Biochemist: What surface does the binder cover on this 5-formyltetrahydrofolate cyclo-ligase from an unclassified Cenarchaeum?

The target sequence is MRDPSRESLRQVLLKRRDATSHEMLKIVSESIRNILRGSSLFDDITNVGVYHAIGSEVMTSGIIQDLLGSGRNVFLPAIQNNVIVFKNVHGIKDLIPGIFGIMEPRETCMTGRPNILLVPAVGATLSGIRLGYGHGYYDRYIQKNCPVTICVTMDKQVVKKIPSNPSDAPMNWIVTESQLHRV

The starting 93-residue minibinder is DDDYEEFLELFYDLLDWMRENAEDLLEELTPSELYDILQEAIEEFPEQTGLEDMIDELKNVANFAFDQVFIDEPVDGKITLDEFLDKMEELFE

Predicted starting complex, target first:
Amino acid sequence: MRDPSRESLRQVLLKRRDATSHEMLKIVSESIRNILRGSSLFDDITNVGVYHAIGSEVMTSGIIQDLLGSGRNVFLPAIQNNVIVFKNVHGIKDLIPGIFGIMEPRETCMTGRPNILLVPAVGATLSGIRLGYGHGYYDRYIQKNCPVTICVTMDKQVVKKIPSNPSDAPMNWIVTESQLHRV
Amino acid sequence: DDDYEEFLELFYDLLDWMRENAEDLLEELTPSELYDILQEAIEEFPEQTGLEDMIDELKNVANFAFDQVFIDEPVDGKITLDEFLDKMEELFE
Repeated sequence: MRDPSRESLRQVLLKRRDATSHEMLKIVSESIRNILRGSSLFDDITNVGVYHAIGSEVMTSGIIQDLLGSGRNVFLPAIQNNVIVFKNVHGIKDLIPGIFGIMEPRETCMTGRPNILLVPAVGATLSGIRLGYGHGYYDRYIQKNCPVTICVTMDKQVVKKIPSNPSDAPMNWIVTESQLHRV
Repeated sequence: DDDYEEFLELFYDLLDWMRENAEDLLEELTPSELYDILQEAIEEFPEQTGLEDMIDELKNVANFAFDQVFIDEPVDGKITLDEFLDKMEELFE
């Protein structure tokens, strides 16, 4: 259920994120890619979940390419029966336009359970609260499956306070173009 | 999936339209300039073909393809519009 104060903040932060030029979004996304590449987060990790970015989300195509190139199993989200699942992909030919033209793994891709999950955000606090799109798909998945979570967002989308919701799944890490922060 | 072929066909139609309407296919452009051209085409092509209700879907597919073409390309590198459109077309082959 959407809290009106959270919804108002969501709209403000969406407008802020959407104002990012494509050139700046690419620069921010490349910085995050380099921070993750230089980190030890994926040491000894085989199964990684990564969203495919839409709109003004931090771009993940480079991160996905890096993970595939290092021999890891990469899982991308799909919505099945109002539940998010993660499906193993081996390259872009495993992705098809789904609902609203959003690229999703083919139905024939195997469902799996990533050990670490990169999660998109409209906003975040350094205390580990993530503000998503209001559907709760990631929150329910994370609470059920307990992956290590990395919230991926921009510096300007990190705020001091987000009205909390008991159903929020807390983040373990937050990455922005300037930092990799352990919650 | 039936939606896959429908959206991919629309994407290829957009690329064909961009070729047909380009003033200079051999003009060398940066990724930012190519992005702007692509966004203009995403808005204009559906309007001119009566597919305005498909703009968001086309945008998602086209922007996905754009991201794939430029994963490792420098911000200030240049390719021709023709080369860009070839790369976009080849992604799903």

Structural biologist: It spans a largely nonpolar patch from target Ile92 to Met103 and a more polar region around His22, Lys26, Arg33 and Ser61. All structures and binding outcomes here are computed predictions, not measurements. Each variant is compared with its parent, the best design so far.

Biochemist: What does F64I+D72E do?

Structural biologist: Predicted binding is weaker. In binder helix 3, Phe64 packs against target His52, Ile92, Leu95 and Met103; the smaller isoleucine misses Leu95. In the following loop, Glu72 keeps aspartate's hydrogen bond to target Gln65 but loses the salt bridge to Arg33. Either loss could matter.

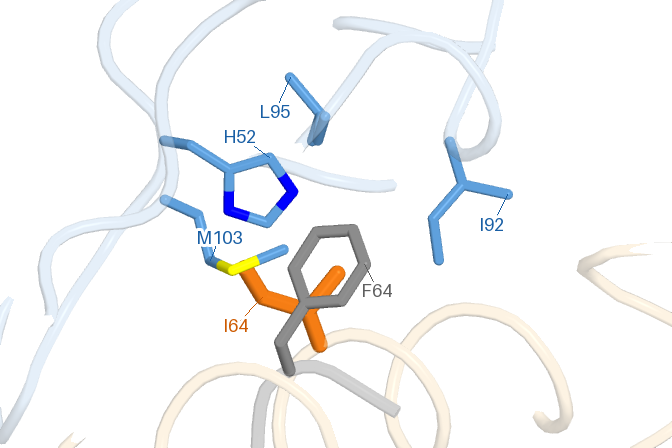
F64I beside target His52, Ile92, Leu95 and Met103, with the old side chain gray, the new orange and target residues blue. The close-ups each come from a single predicted structure, whose polar contacts are dashed; the text counts only contacts that most of the models share.

Biochemist: And Y4F+D67F?

Structural biologist: This is a far poorer predicted binder, with no reliable placement. The parent's Tyr4, in helix 1, rests on target Ile96 and Pro97, and Asp67, in helix 3, on Met59. A bulky ring at 67 may not fit.

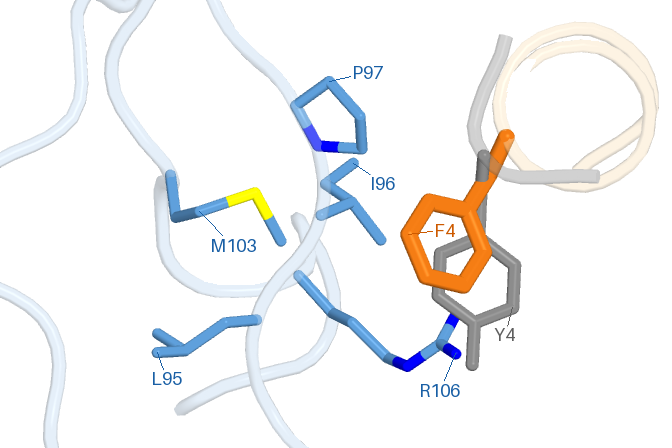
Y4F near target Ile96 and Pro97.

Biochemist: What about D1Q+F7A+F64M+Q68E?

Structural biologist: Predicted binding is much weaker. Met64 keeps phenylalanine's partners, but Gln1 and Ala7 give up target Ile96 and Pro97, and Glu68, in helix 3, loses the hydrogen bond to target Ser61. Thinner packing at the binder's N-terminal end may contribute.

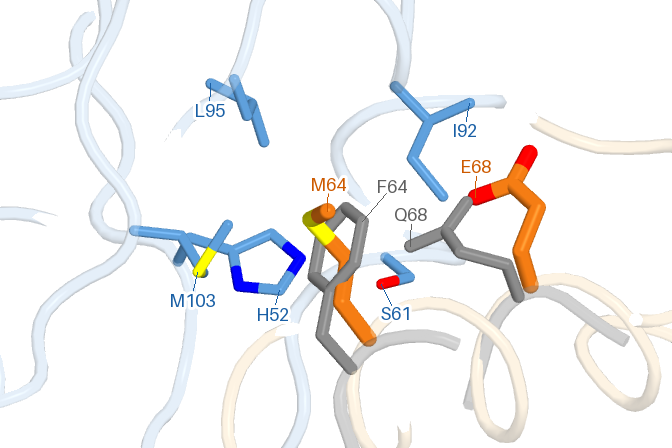
F64M and Q68E with target His52, Ser61, Ile92, Leu95 and Met103.

Biochemist: How does N60G+L91Y fare?

Structural biologist: It is predicted to weaken binding. Tyr91, in helix 4, still meets target Ile92. Glycine, however, removes Asn60's hydrogen bond to the backbone of target Phe100 and may loosen helix 3.

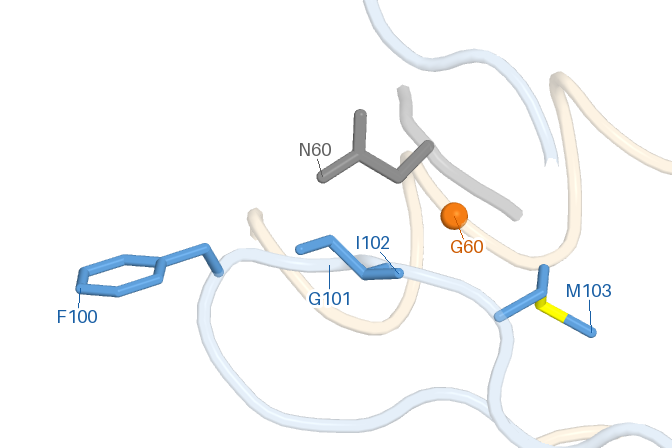
N60G opposite target Phe100 through Met103.

Biochemist: And I71D+E73P?

Structural biologist: Predicted binding is far weaker, and the pose becomes uncertain. Both lie in the loop after helix 3, where Ile71 packs against target Ser61 and Gln65. Aspartate could bury a charge there, while proline constrains the backbone.

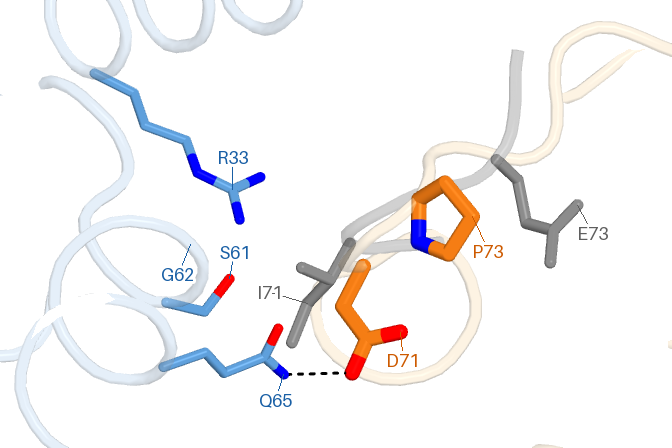
I71D and E73P near target Arg33, Ser61 and Gln65.

Biochemist: What happens with Y35M+E57Q?

Structural biologist: It is a much poorer predicted binder, lacking a dependable pose. In the parent, Tyr35 in helix 2 lies against target His22, and Glu57 in helix 3 against Phe100 and Gly101. Losing the ring may cost packing, though neither mutation is isolated.

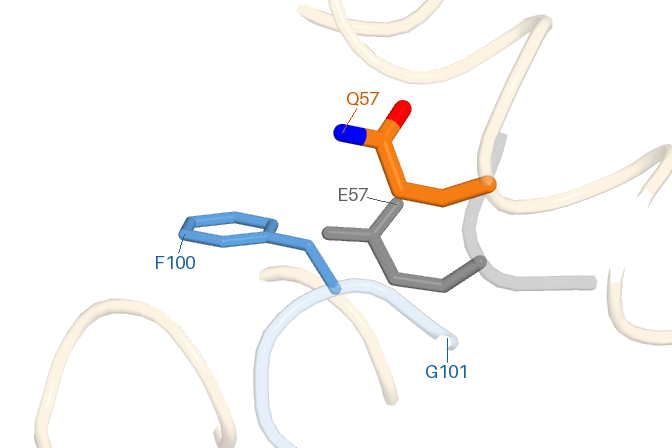
E57Q beside target Phe100 and Gly101.

Biochemist: Q68L+I71Q+D72S+E73P?

Structural biologist: These are predicted to weaken binding greatly, leaving no trustworthy placement. They remove the side chains bonding to target Ser61, Arg33 and Gln65 and make position 71 polar, perhaps too much change for one short stretch.

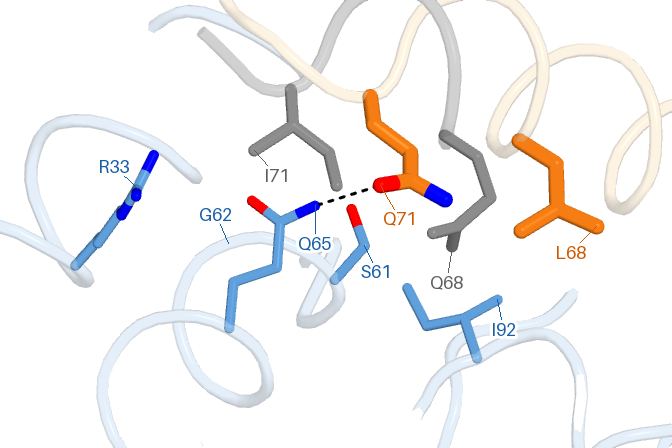
I71Q and Q68L with target Arg33, Ser61, Gln65 and Ile92.

Biochemist: How about D2S+L51N+E57R+D72G?

Structural biologist: Predicted binding is weaker. Binder positions 2 and 51 make no lasting target contact. Arg57 loses target Phe100, and Gly72 forfeits both the salt bridge and the hydrogen bond, plausible costs.

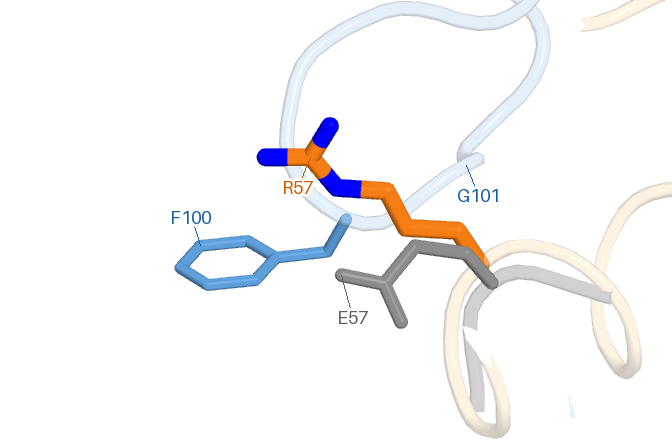
E57R near target Phe100 and Gly101.

Biochemist: And E57A+I71V?

Structural biologist: Predicted binding is stronger, so this becomes the parent. Both smaller side chains touch less: Ala57 keeps target Phe100, and Val71 keeps Ser61. Meanwhile, binder Phe7 gains target Gly101, and Leu8 gains Pro97. Trimming may let helix 1 settle closer.

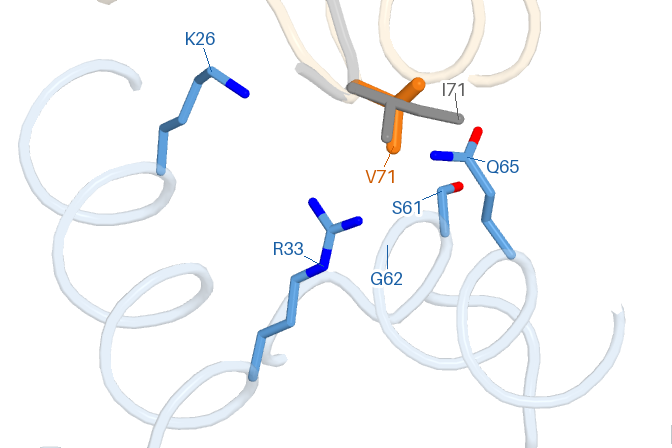
I71V near target Arg33, Ser61 and Gln65.

Biochemist: What does S32A+Y35Q+D72K+E93I do?

Structural biologist: It makes a far poorer predicted binder, without a reliable pose. It removes the ring against target His22 and puts lysine where Asp72 paired with target Arg33, inviting repulsion. Ser32 only grazed target Glu23, and the terminal Glu93 bonded to target Lys93 through the backbone.

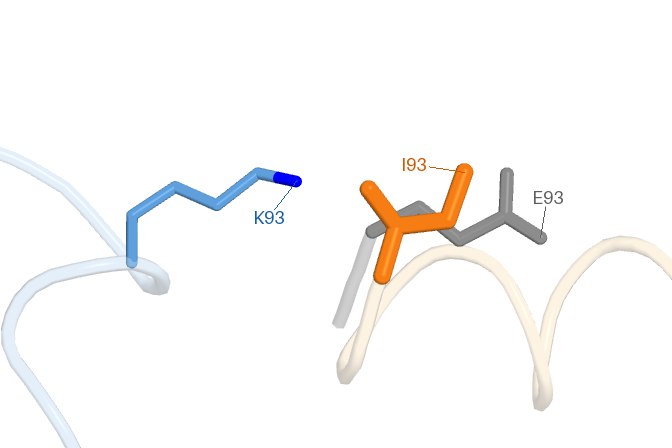
E93I beside target Lys93, with the variant laid onto the parent's pose.

Biochemist: And L8F+V71W?

Structural biologist: Predicted binding is about the same, and the parent stays. Phe8 adds target Ile96 and Met103, and Trp71 adds Gly62 and Gln65, but binder Asp72 loses both polar links. Gains and losses may cancel.

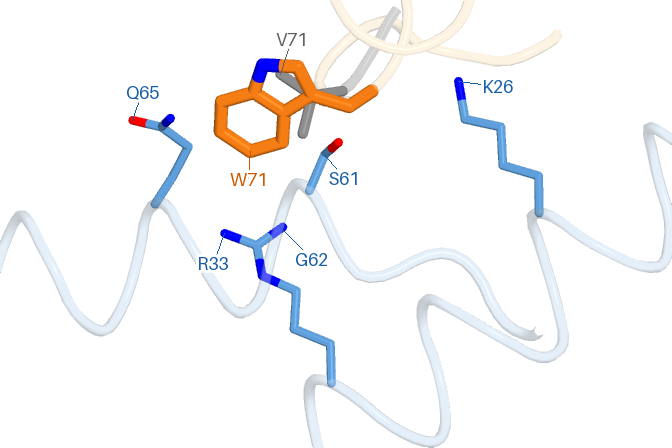
V71W with target Ser61, Gly62 and Gln65.

Biochemist: What about Y4S+V75A?

Structural biologist: The pair is predicted to strengthen binding and is carried forward. Ser4 still touches target Ile96 and Pro97 and adds a hydrogen bond to Pro97's backbone. Ala75 loses target Lys26, while Val71's backbone gains a bond to it. The new bonds may outweigh the lost packing.

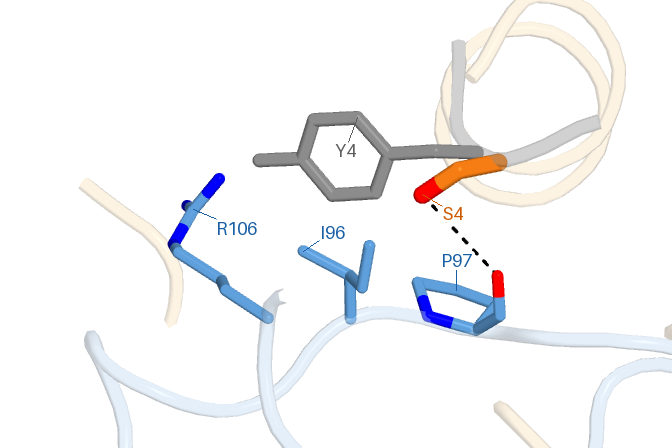
Y4S against target Ile96 and Pro97.

Biochemist: F64I+L91A?

Structural biologist: Predicted binding is much weaker, with no credible placement. The parent's Phe64 covers target Leu95 and Met103, and Leu91 covers Ile92. Shrinking both probably leaves this nonpolar patch underfilled.

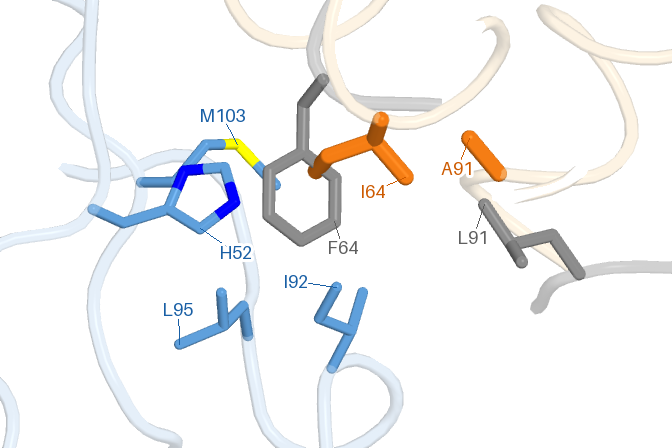
F64I and L91A around target Ile92, Leu95 and Met103.

Biochemist: How does Y35Q+E93N compare?

Structural biologist: It is a poorer predicted binder. Gln35 still touches target His22, and Asn93 gains a backbone bond to target Lys93, but Val71's bond to target Lys26 disappears. Glutamine may cover the histidine less well than a ring does.

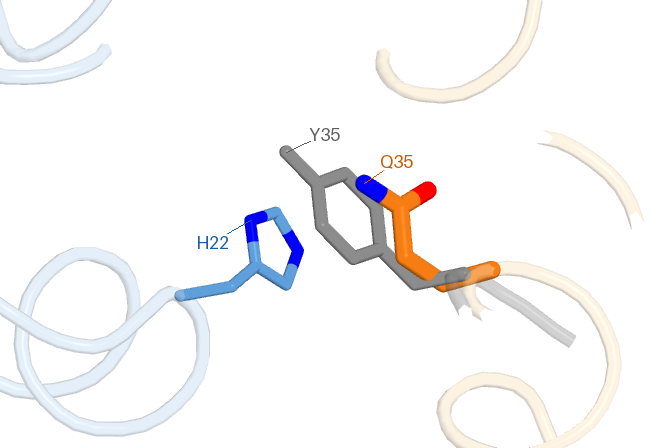
Y35Q beside target His22.

Biochemist: And L34F+M54E+F66H+A75V?

Structural biologist: Predicted binding is stronger, making this the parent. Phe34 and Glu54 make no steady target contact, and His66, in helix 3, only brushes target His22. The restored loop residue Val75 packs against target Lys26 and Ile27. In helix 2, Pro31 gains target Lys26, and Ser32 hydrogen-bonds to His22 and Glu23's backbone. That closer fit may explain the gain, but no single mutation can be credited.

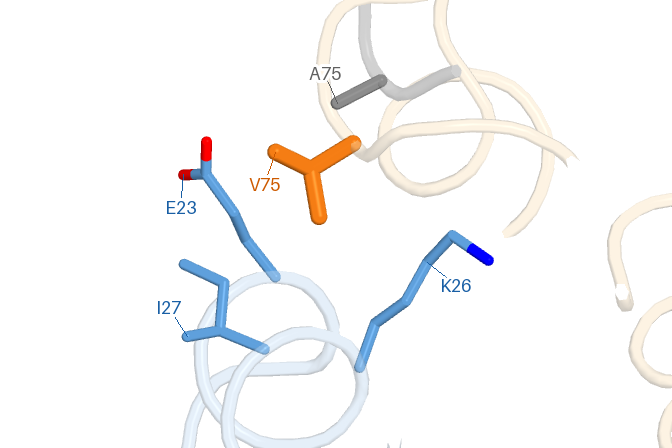
A75V near target Glu23, Lys26 and Ile27.

Biochemist: What about F7M+P31A+Q68T+V75I?

Structural biologist: Predicted binding is essentially unchanged, so the parent remains. Met7 loses target Gly101 and Thr68 loses the Ser61 bond, while Ala31 keeps Lys26 and Ile75 adds Glu23. That extra packing may compensate.

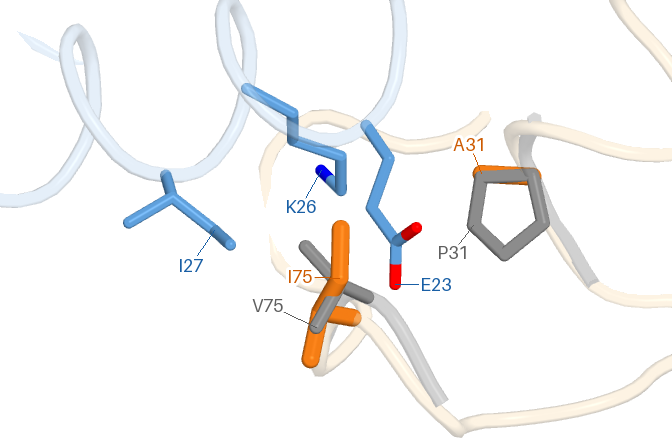
V75I and P31A with target Glu23, Lys26 and Ile27.

Biochemist: And L8Y+S32N+Y35T+F70P?

Structural biologist: They are predicted to weaken binding sharply, and the pose is unresolved. Both helix 2 partners of target His22 change, and a larger side chain faces target Pro97. Proline may also distort the end of helix 3, where Phe70's backbone bonds to target Lys26.

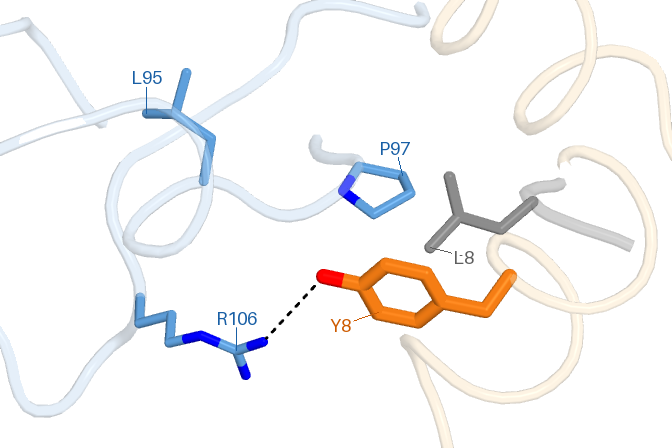
L8Y near target Leu95 and Pro97.

Biochemist: S4I+Y35Q+E73Q+F92V?

Structural biologist: This is a poorer predicted binder. Ile4 loses serine's bond to target Pro97, and Val92, near the binder's C-terminus, no longer reaches target Met103. Gln35 and Gln73 keep their contacts, so the two losses are likelier causes, though the missing ring at 35 may also count.

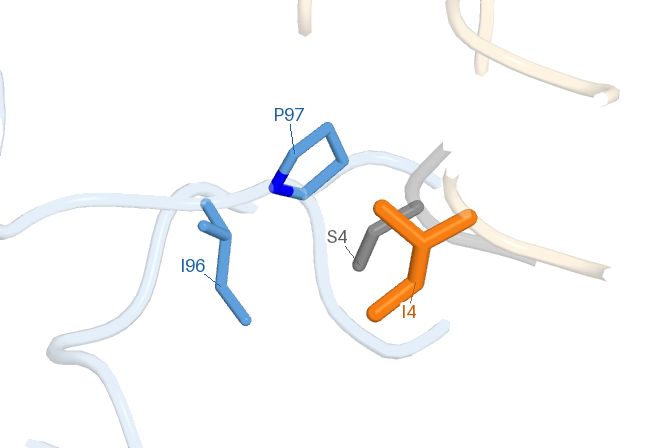
S4I beside target Ile96 and Pro97.

Biochemist: Which design is best overall?

Structural biologist: The one carrying Y4S+L34F+M54E+E57A+F66H+I71V. Its predicted binding is far stronger than the starting design's, and its modelled interface is confident.

Its sequence is DDDSEEFLELFYDLLDWMRENAEDLLEELTPSEFYDILQEAIEEFPEQTGLEDEIDALKNVANFAHDQVFVDEPVDGKITLDEFLDKMEELFE

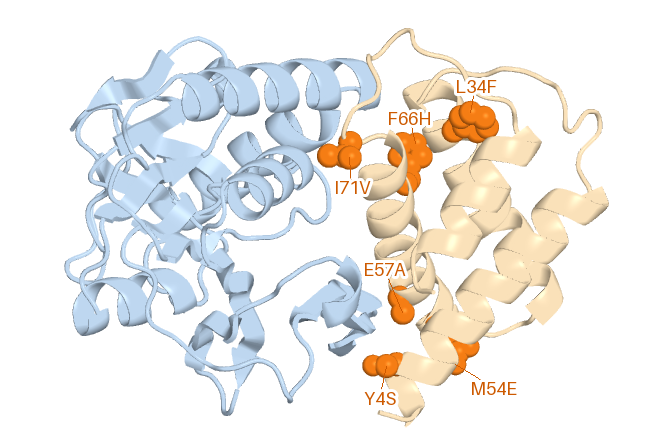
The final complex, target pale blue and binder pale orange, with side chains that differ from the start as orange spheres.

Biochemist: So what does this target want from a binder?

Structural biologist: The predictions favor large nonpolar side chains at binder positions 64, 91 and 92, covering target Ile92, Leu95 and Met103, with nonpolar 7 and 8 against Pro97. They favor Ser4 and Asn60 bonding to the target's backbone, and a small residue at 57. Across the interface, they favor Ser32 and Tyr35 at target His22, nonpolar residues at 71 and 75, and Asp72 facing target Arg33, although that salt bridge can be traded for packing.

They argue against shrinking the central nonpolar side chains, replacing Tyr35, making 71 polar, putting a positive charge at 72, or placing proline at 70 or 73. Every variant combines mutations, so each preference remains an inference.